Minibinder designs against a putative chondroitin 4-O-sulfotransferase

A tryptophan flanked by arginines marks this site, on the N-terminal helix of a putative chondroitin 4-O-sulfotransferase from Magnetofaba australis. The binder is a helical protein of 70 residues. All structures here are computed, and the effect of each mutation is inferred from a predicted interface, with nothing measured.

Target sequence: MLTTLRMRIADWRGRGVYEGSPNCCECIFIHIPKAAGVSVGQALNYQSNHKPYFLFQRANPSKFKRFFKFTFVRHPHDRLLSAYSFLKKGGINHQDKAFSETHLTSIESFEQFVKEWISPQRLWSIPHLHPQHYFVADKAGRIQVDFVGRLENIEADFHTVAQRLGIEATLAHKNRSDHAPYETAYDAEMARIATELYAQDFALFDYTPITGQS

Starting binder: DSELKRFLKEFFEKYKDQMSPDFRKEFEKLVENADSMTEEEIAAELQKMLKEFPGYFDFFERVLDKYMNQ

Backbone model:
Amino acid sequence: MLTTLRMRIADWRGRGVYEGSPNCCECIFIHIPKAAGVSVGQALNYQSNHKPYFLFQRANPSKFKRFFKFTFVRHPHDRLLSAYSFLKKGGINHQDKAFSETHLTSIESFEQFVKEWISPQRLWSIPHLHPQHYFVADKAGRIQVDFVGRLENIEADFHTVAQRLGIEATLAHKNRSDHAPYETAYDAEMARIATELYAQDFALFDYTPITGQS
Amino acid sequence: DSELKRFLKEFFEKYKDQMSPDFRKEFEKLVENADSMTEEEIAAELQKMLKEFPGYFDFFERVLDKYMNQ
């Protein structure tokens, strides 16, 4: 395919998905939106983006095989709330803000967002809503990275990543696992809707769905 | 016939008279052998050729981009 050739030419010139941190560190951090990527990236001094694994694989299969590949995932119910809150506030760039203005102006609550707006098709409207498996698993559901860390175990899992990279690095601050506010944001209907929408993530990453409040 | 092989043949036919003799000879050899090569083999030979003749890198990339956007 010519798209693959174009990506390979870019990589041969030191451009494209391996430019910067991947080439410098000889590792690939697949940064799933709203799954601790900023904290991990800052701690590693790694400039990341939201590119899925298959772009790295196509751009240079040899590097993809050779480089240590890792990601962090998050409980799908928690991640969905985080994505809504982030986008409702306008995000951080003009694309996020445009999304919020186009789609979220009339959405007054997370309940309304879950019950009335989100759908299987709308998960694909912006990367923050994409299922996490899109970034790190093939079509058969096989994980394509070497290590899957969890936000809920971030201190230990980040330590594992730092050890695999052979570096001394620490996270700047504790994550918000100090409390569980996302469970209180769901009633039972919302929990069922989100569970169904992200069913593959719950299964693939061994997360237990919440049941929501009645 | 793959889209990659078709592009390389068209690129050669259109621009061969603007190529230096050495680059033209190497590119012609790639085009002549392409039907017996995998796309990975073609990509590897193309990479080697463009690294040896770096003056053609920008030109090749621009032509590829135009071809993909038509």

The target's helix presents hydrophobic Leu2, Leu5, Ile9 and Trp12, bordered by Arg6, Arg8 and Arg13, with Met1 and Arg15 in loops at either end. The starting binder meets it with helices 1, 3 and 4. Every mutation is made in the binder, on the best design so far, here called the working design.

Predicted affinity after E61Y stands far below that of the starting design. The binder's Glu61, on helix 4, lies against the target's Ile9 and forms a salt bridge with Arg13. Tyrosine removes the charge and adds a bulky ring, and either could be the problem. No reliable pose emerges to tell them apart, and Glu61 stays.

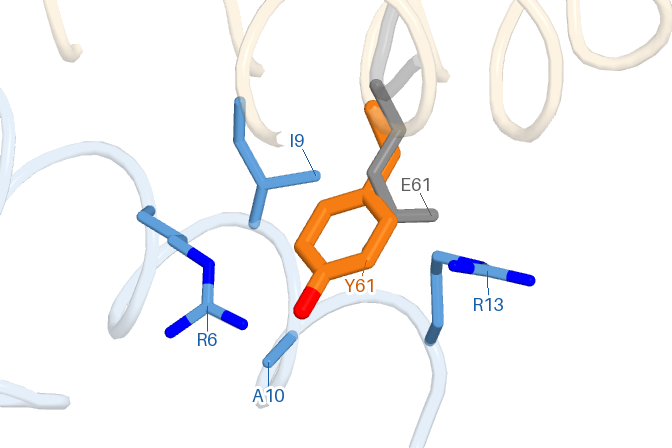
E61Y beside the target's Arg6, Ile9, Ala10 and Arg13, with the old side chain gray, the new one orange and target residues blue. These views use one predicted model apiece and draw its polar contacts as dashes; some don't hold up in repeat predictions, and the text doesn't count them.

For E3I/Q47V, the predicted binding outlook is negative. The binder's Glu3, on helix 1, touches the target's Leu2, while Gln47, on helix 3, rests on Trp12. Both replacements are hydrophobic, but they branch close to the backbone, which shortens their reach and suits a helix less well. That explanation is tentative because the placement of the binder is uncertain. Neither mutation is kept.

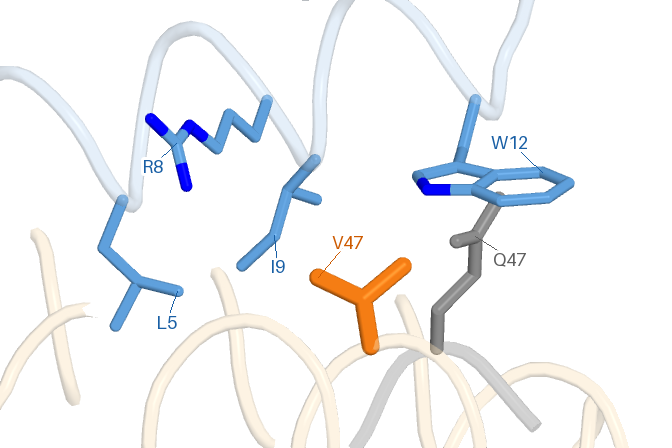
Q47V with the target's Leu5, Arg8, Ile9 and Trp12.

Relative to the working design, E3K/E40P seems in the prediction to disfavor complex formation. Lysine reverses the charge of the binder residue beside the target's Leu2. Proline removes the salt bridge from the binder's Glu40 to the target's Arg8 and may disturb helix 3. Without a dependable pose the blame cannot be divided, and the pair is dropped.

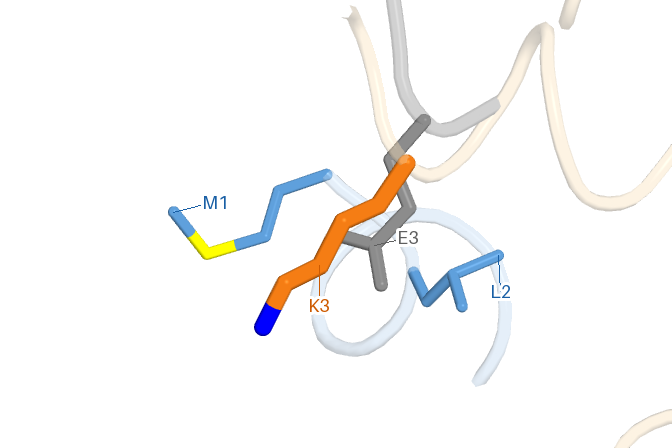
E3K next to the target's Met1 and Leu2.

Assuming the binder acquires E61Q/L64F, the complex is expected to be less stable. Glutamine keeps the shape of Glu61 but cannot form its salt bridge to the target's Arg13. Phenylalanine enlarges the binder's Leu64, which sits on helix 4 against the target's Leu2, Leu5 and Arg6. The model cannot place this variant with confidence, so the starting sequence remains the working design.

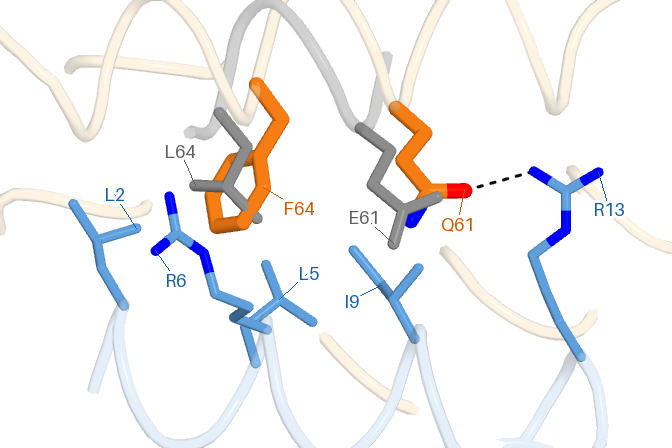
L64F and E61Q with the target's Leu2, Leu5, Arg6, Ile9 and Arg13.

Computed affinity after A43L stands above that of the working design. The binder's Ala43, on helix 3, only grazes the target's Arg8 and Trp12, whereas leucine reaches Leu5 and Arg8. Nearby, the binder's Phe7 gains contact with Leu5 and Leu46 loses it. This mutation comes alone, so the gain belongs to it, probably because leucine fills space that alanine leaves open while still suiting a helix. A43L is carried forward.

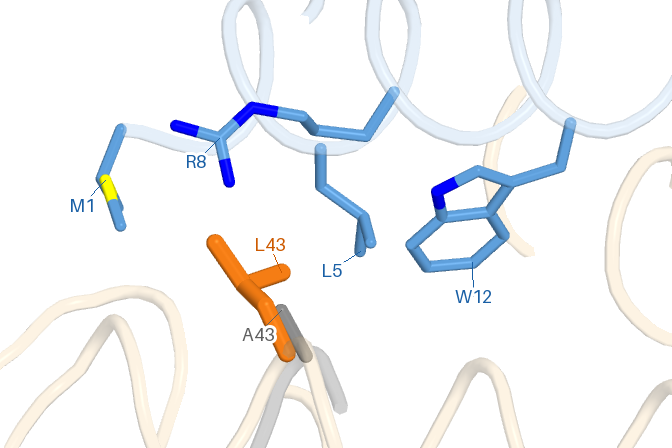
A43L among the target's Met1, Leu5, Arg8 and Trp12.

The modelled binding outlook for F7I/L43V is unfavorable. On helix 1, the binder's Phe7 touches the target's Leu2 and Leu5, but isoleucine keeps only Leu2. Valine at 43 gives up Leu5 and Arg8 and meets Trp12 instead. The binder's Phe60 also loses Leu5, although Leu46 regains it. Thinner coverage of Leu5 by the smaller side chains is a plausible cause, and Phe7 and Leu43 stay.

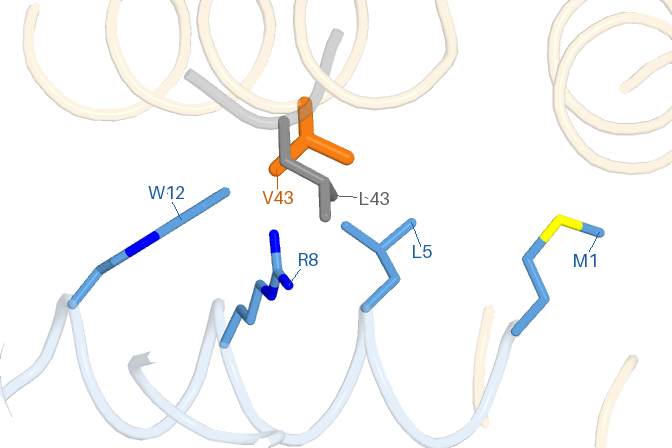
L43V with the target's Met1, Leu5, Arg8 and Trp12.

Compared with the working design, Q47M/D65E is predicted to favor complex formation. The flexible, nonpolar methionine leaves the glutamine's partner, the target's Trp12, to lie against Arg8 and Ile9, and the binder's Lys51 picks up Trp12. On helix 4, Glu65 keeps the aspartate's salt bridge to the target's Arg6 and, being longer, also rests along that side chain. Among smaller shifts, the binder's Leu43 gains Thr4 and Leu46 trades Trp12 for Leu5. Either mutation could supply the gain, and both join the working design.

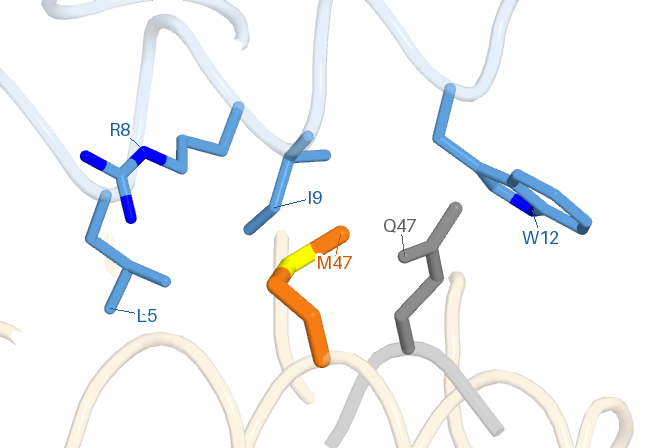
Q47M with the target's Leu5, Arg8, Ile9 and Trp12.

If the binder takes on L46F/D58S, the predicted complex is less stable. Phenylalanine at 46, on helix 3, touches the target's Leu5 just as leucine does, and the binder's Met47 now reaches Leu5 too. On helix 4, serine reduces the salt bridge between Asp58 and the target's Arg13 to a hydrogen bond. The lost charge pairing is the more visible cost, though the larger ring may also fit poorly. Both are set aside.

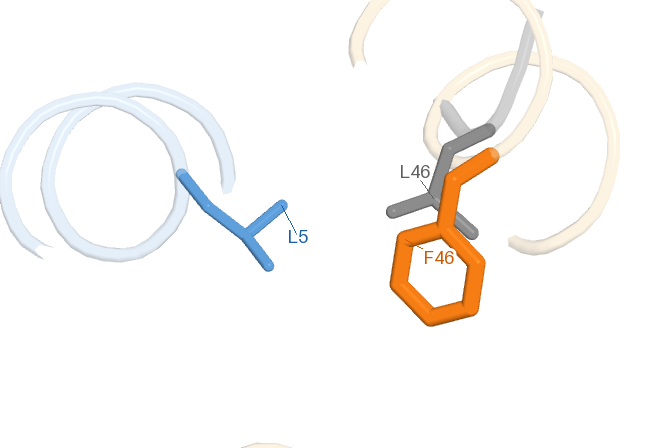
L46F beside the target's Leu5.

Expected affinity after E39F/L43P falls far below that of the working design. The binder's Glu39, on helix 3, rests on the target's Met1, and phenylalanine finds no lasting partner there. Leu43 covers the target's Thr4, Leu5 and Arg8, of which proline keeps only Arg8. Proline also lacks the backbone NH that a helix needs, so it may distort this stretch. A new contact from the binder's Met47 to Trp12 does not appear to compensate, and the pair is dropped.

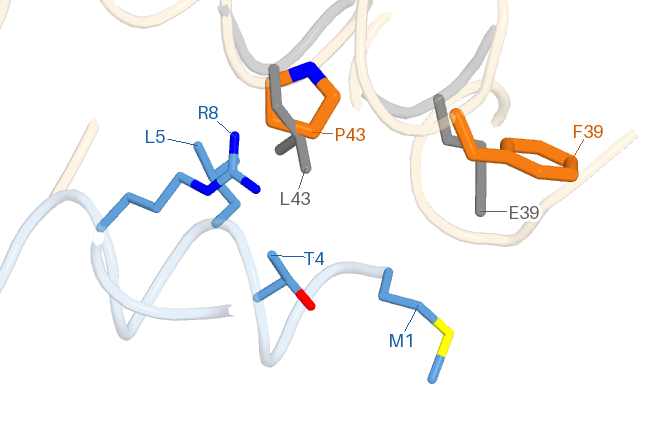
L43P and E39F with the target's Met1, Thr4, Leu5 and Arg8.

For A44E/L64F, the computed binding outlook is positive. The binder's Leu64 at this stage touches the target's Leu2 and Leu5, and the broader phenylalanine extends to Arg6 and Ile9 as well. On helix 3, Ala44 has no regular target contact and glutamate only brushes Arg8, though its charge suits that neighbor. The binder's Glu61 gains a salt bridge to Arg15, while Phe7 slips away from Leu2.

The ring offers the clearer explanation, but it is not tested alone. Its earlier poor showing alongside E61Q may reflect the missing charge at 61, although the rest of the binder has also changed since. A44E/L64F is carried forward.

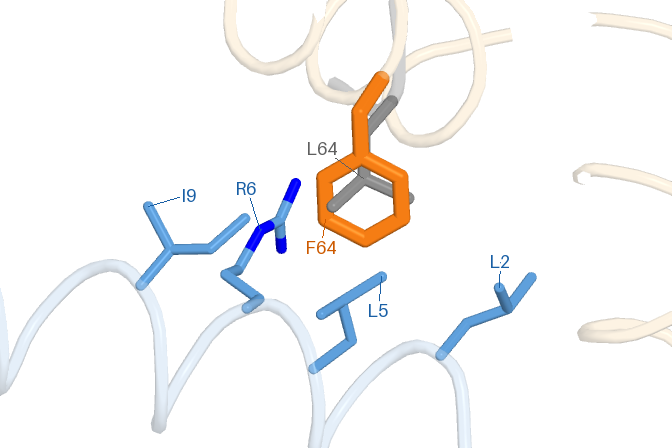
L64F against the target's Leu2, Leu5, Arg6 and Ile9.

Relative to the working design, F7V/K51M is predicted to disfavor complex formation strongly. The binder's Phe7 now hardly reaches the target's Leu2, but valine could leave a cavity within the binder itself. Lys51, on helix 3, lies on the target's Trp12, and methionine keeps a long chain while losing the positive charge that can interact favorably with an aromatic ring. No trustworthy pose is available to check either idea. Neither mutation is kept.

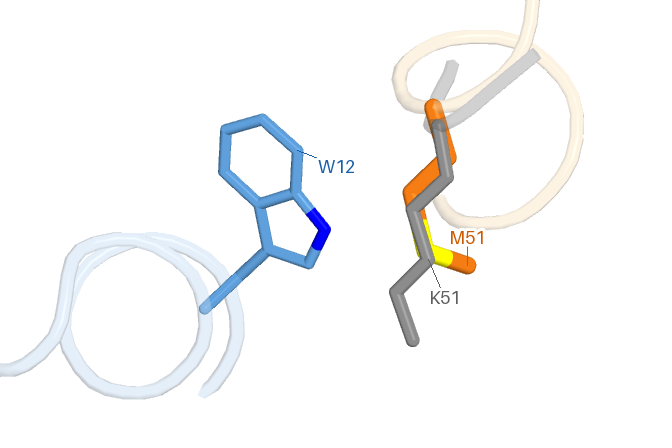
K51M next to the target's Trp12.

With E26R/E39D in the binder, the complex is expected to be about as stable as before. Position 26, on helix 2, makes no persistent target contact with either charge. Aspartate at 39 still touches the target's Met1, so a shorter acid seems sufficient at this edge. The working design is unchanged.

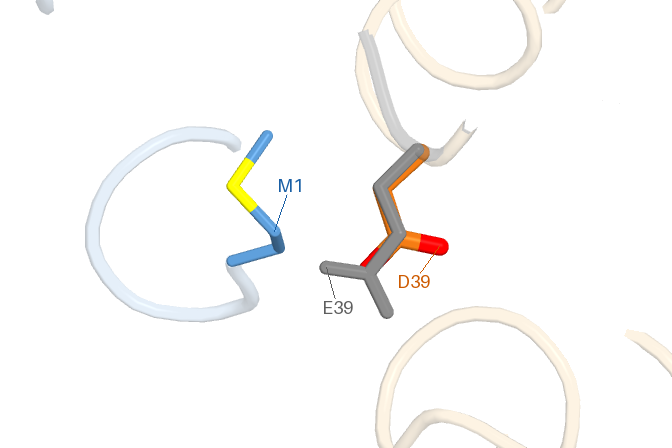
E39D beside the target's Met1.

Predicted affinity after D1S stands roughly level with that of the working design. Neither aspartate nor serine at the binder's N-terminal loop engages the target, which probably explains why the lost charge matters so little. Asp1 stays.

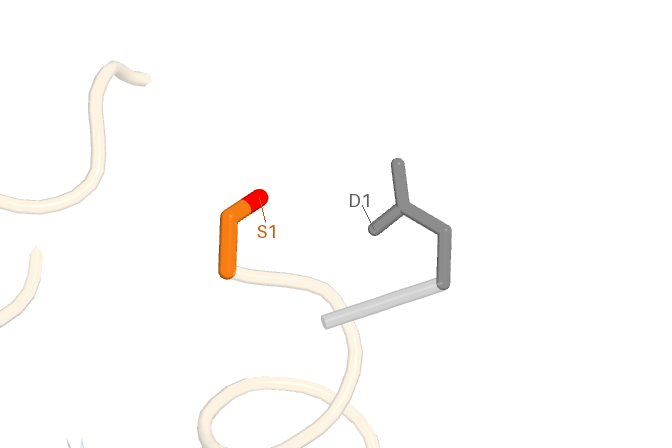
D1S, with the old binder laid onto the new pose and no target residue close enough to draw.

The modelled binding outlook for D17G/K48R is neutral. The binder's positions 17, on helix 1, and 48, on helix 3, hold no steady target contact before or after. Although 48 neighbors Met47, arginine finds no partner there, and the pair is not adopted.

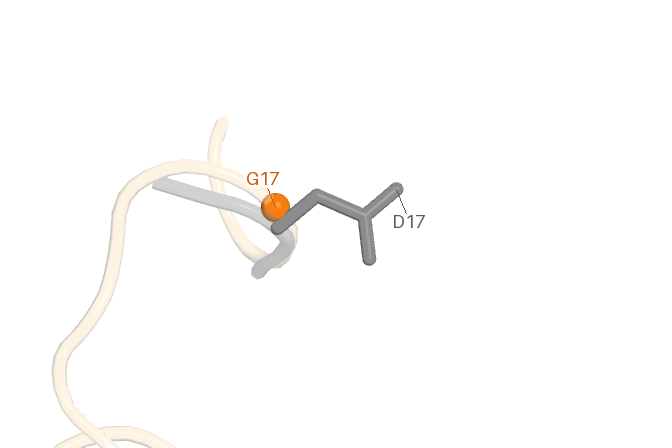
D17G, with no target residue near enough to show.

Set against the working design, L43F/F60E seems in the prediction to work heavily against complex formation. The binder's Leu43 now covers the target's Met1, Thr4 and Leu5, where a rigid ring may be too large. Phe60, on helix 4, lies on Leu5 and Ile9, so glutamate would put a charge against hydrophobic side chains. The pose is too uncertain to separate these costs, and both mutations are discarded.

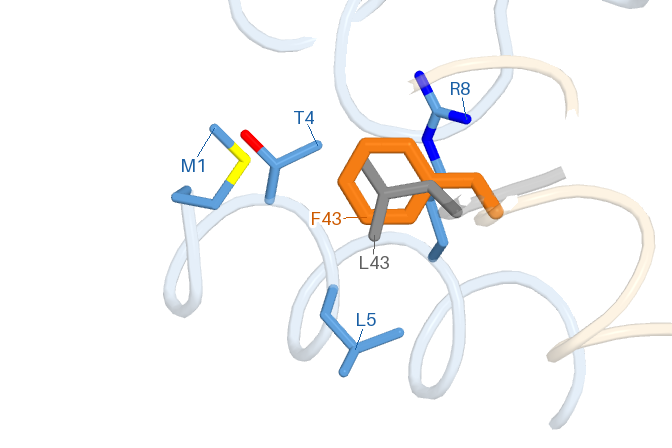
L43F with the target's Met1, Thr4, Leu5 and Arg8.

Should the binder acquire D22G, the predicted complex is about as stable as before. This helix 2 position makes no regular contact with the target as aspartate or glycine, so the interface seems indifferent to it. Asp22 is retained.

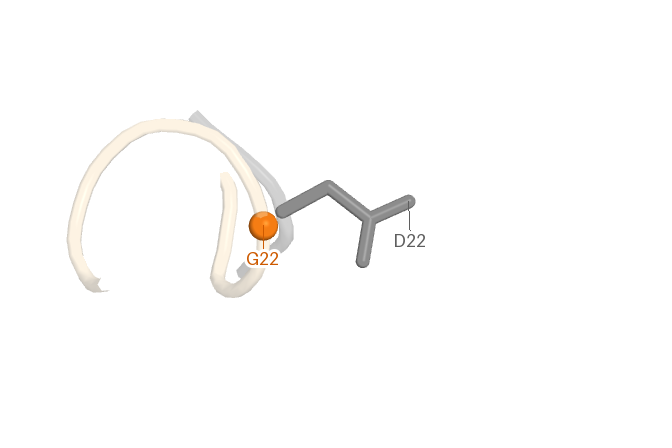
D22G, with no target residue within drawing range.

Computed affinity after E3D/F64H stands below that of the working design. Aspartate at 3 keeps the target's Leu2 and adds a hydrogen bond to the backbone of Met1. Histidine at 64 hydrogen bonds to the backbone of Leu2 and still touches Leu2, Leu5 and Arg6, but loses Ile9. The binder's Leu4 lets go of Leu2, while Phe7 gains Leu2 and Met68 gains Thr3. The new hydrogen bonds may not repay the cost of a smaller, polar ring in a hydrophobic spot. The pair is not kept.

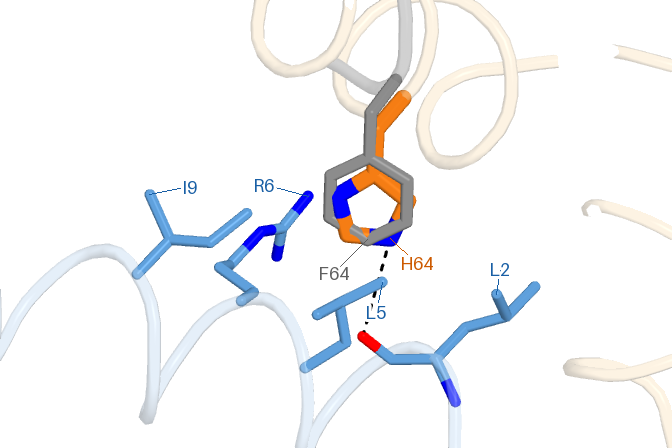
F64H with the target's Leu2, Leu5, Arg6 and Ile9.

The best design overall carries A43L/A44E/Q47M/L64F/D65E. Its modelled interface is confident, and its predicted binding is far better than that of the start.

Final binder: DSELKRFLKEFFEKYKDQMSPDFRKEFEKLVENADSMTEEEILEELMKMLKEFPGYFDFFERVFEKYMNQ

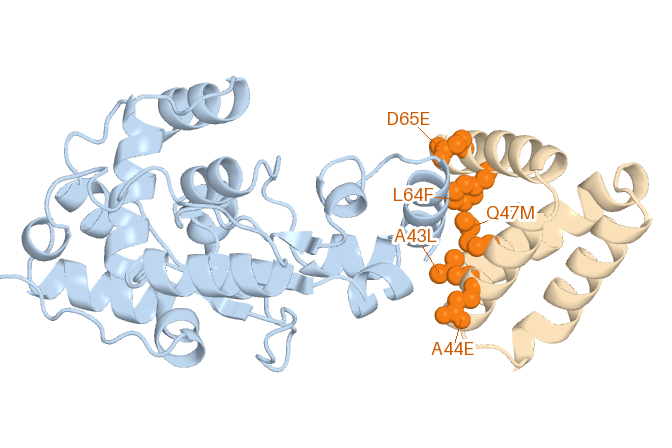
The whole final complex, with the target pale blue, the binder pale orange and the side chains that differ from the start as orange spheres.

The predictions favor a binder that covers the target's Leu2, Leu5 and Ile9 with hydrophobic side chains from helices 3 and 4. Leucine at binder position 43 has the most direct support. Around it, the favored arrangement has Leu46, flexible Met47 and broad phenylalanines at 57, 60 and 64, with Leu4, Tyr67 and Met68 closing over the target's Leu2. The binder's Phe57 and Lys51 cover Trp12. At the rim, the predictions favor acids facing the target's arginines: Glu40 for Arg8, Asp58 and Glu61 for Arg13, Glu61 also for Arg15, and Glu65 for Arg6.

They argue against removing those charges, placing proline in helix 3, shrinking Phe7, departing from leucine's size at 43, or putting polar residues at 60 and 64, though most of these warnings rest on paired mutations. The changes tried away from the interface, at binder positions 1, 17, 22, 26 and 48, offer no predicted gain.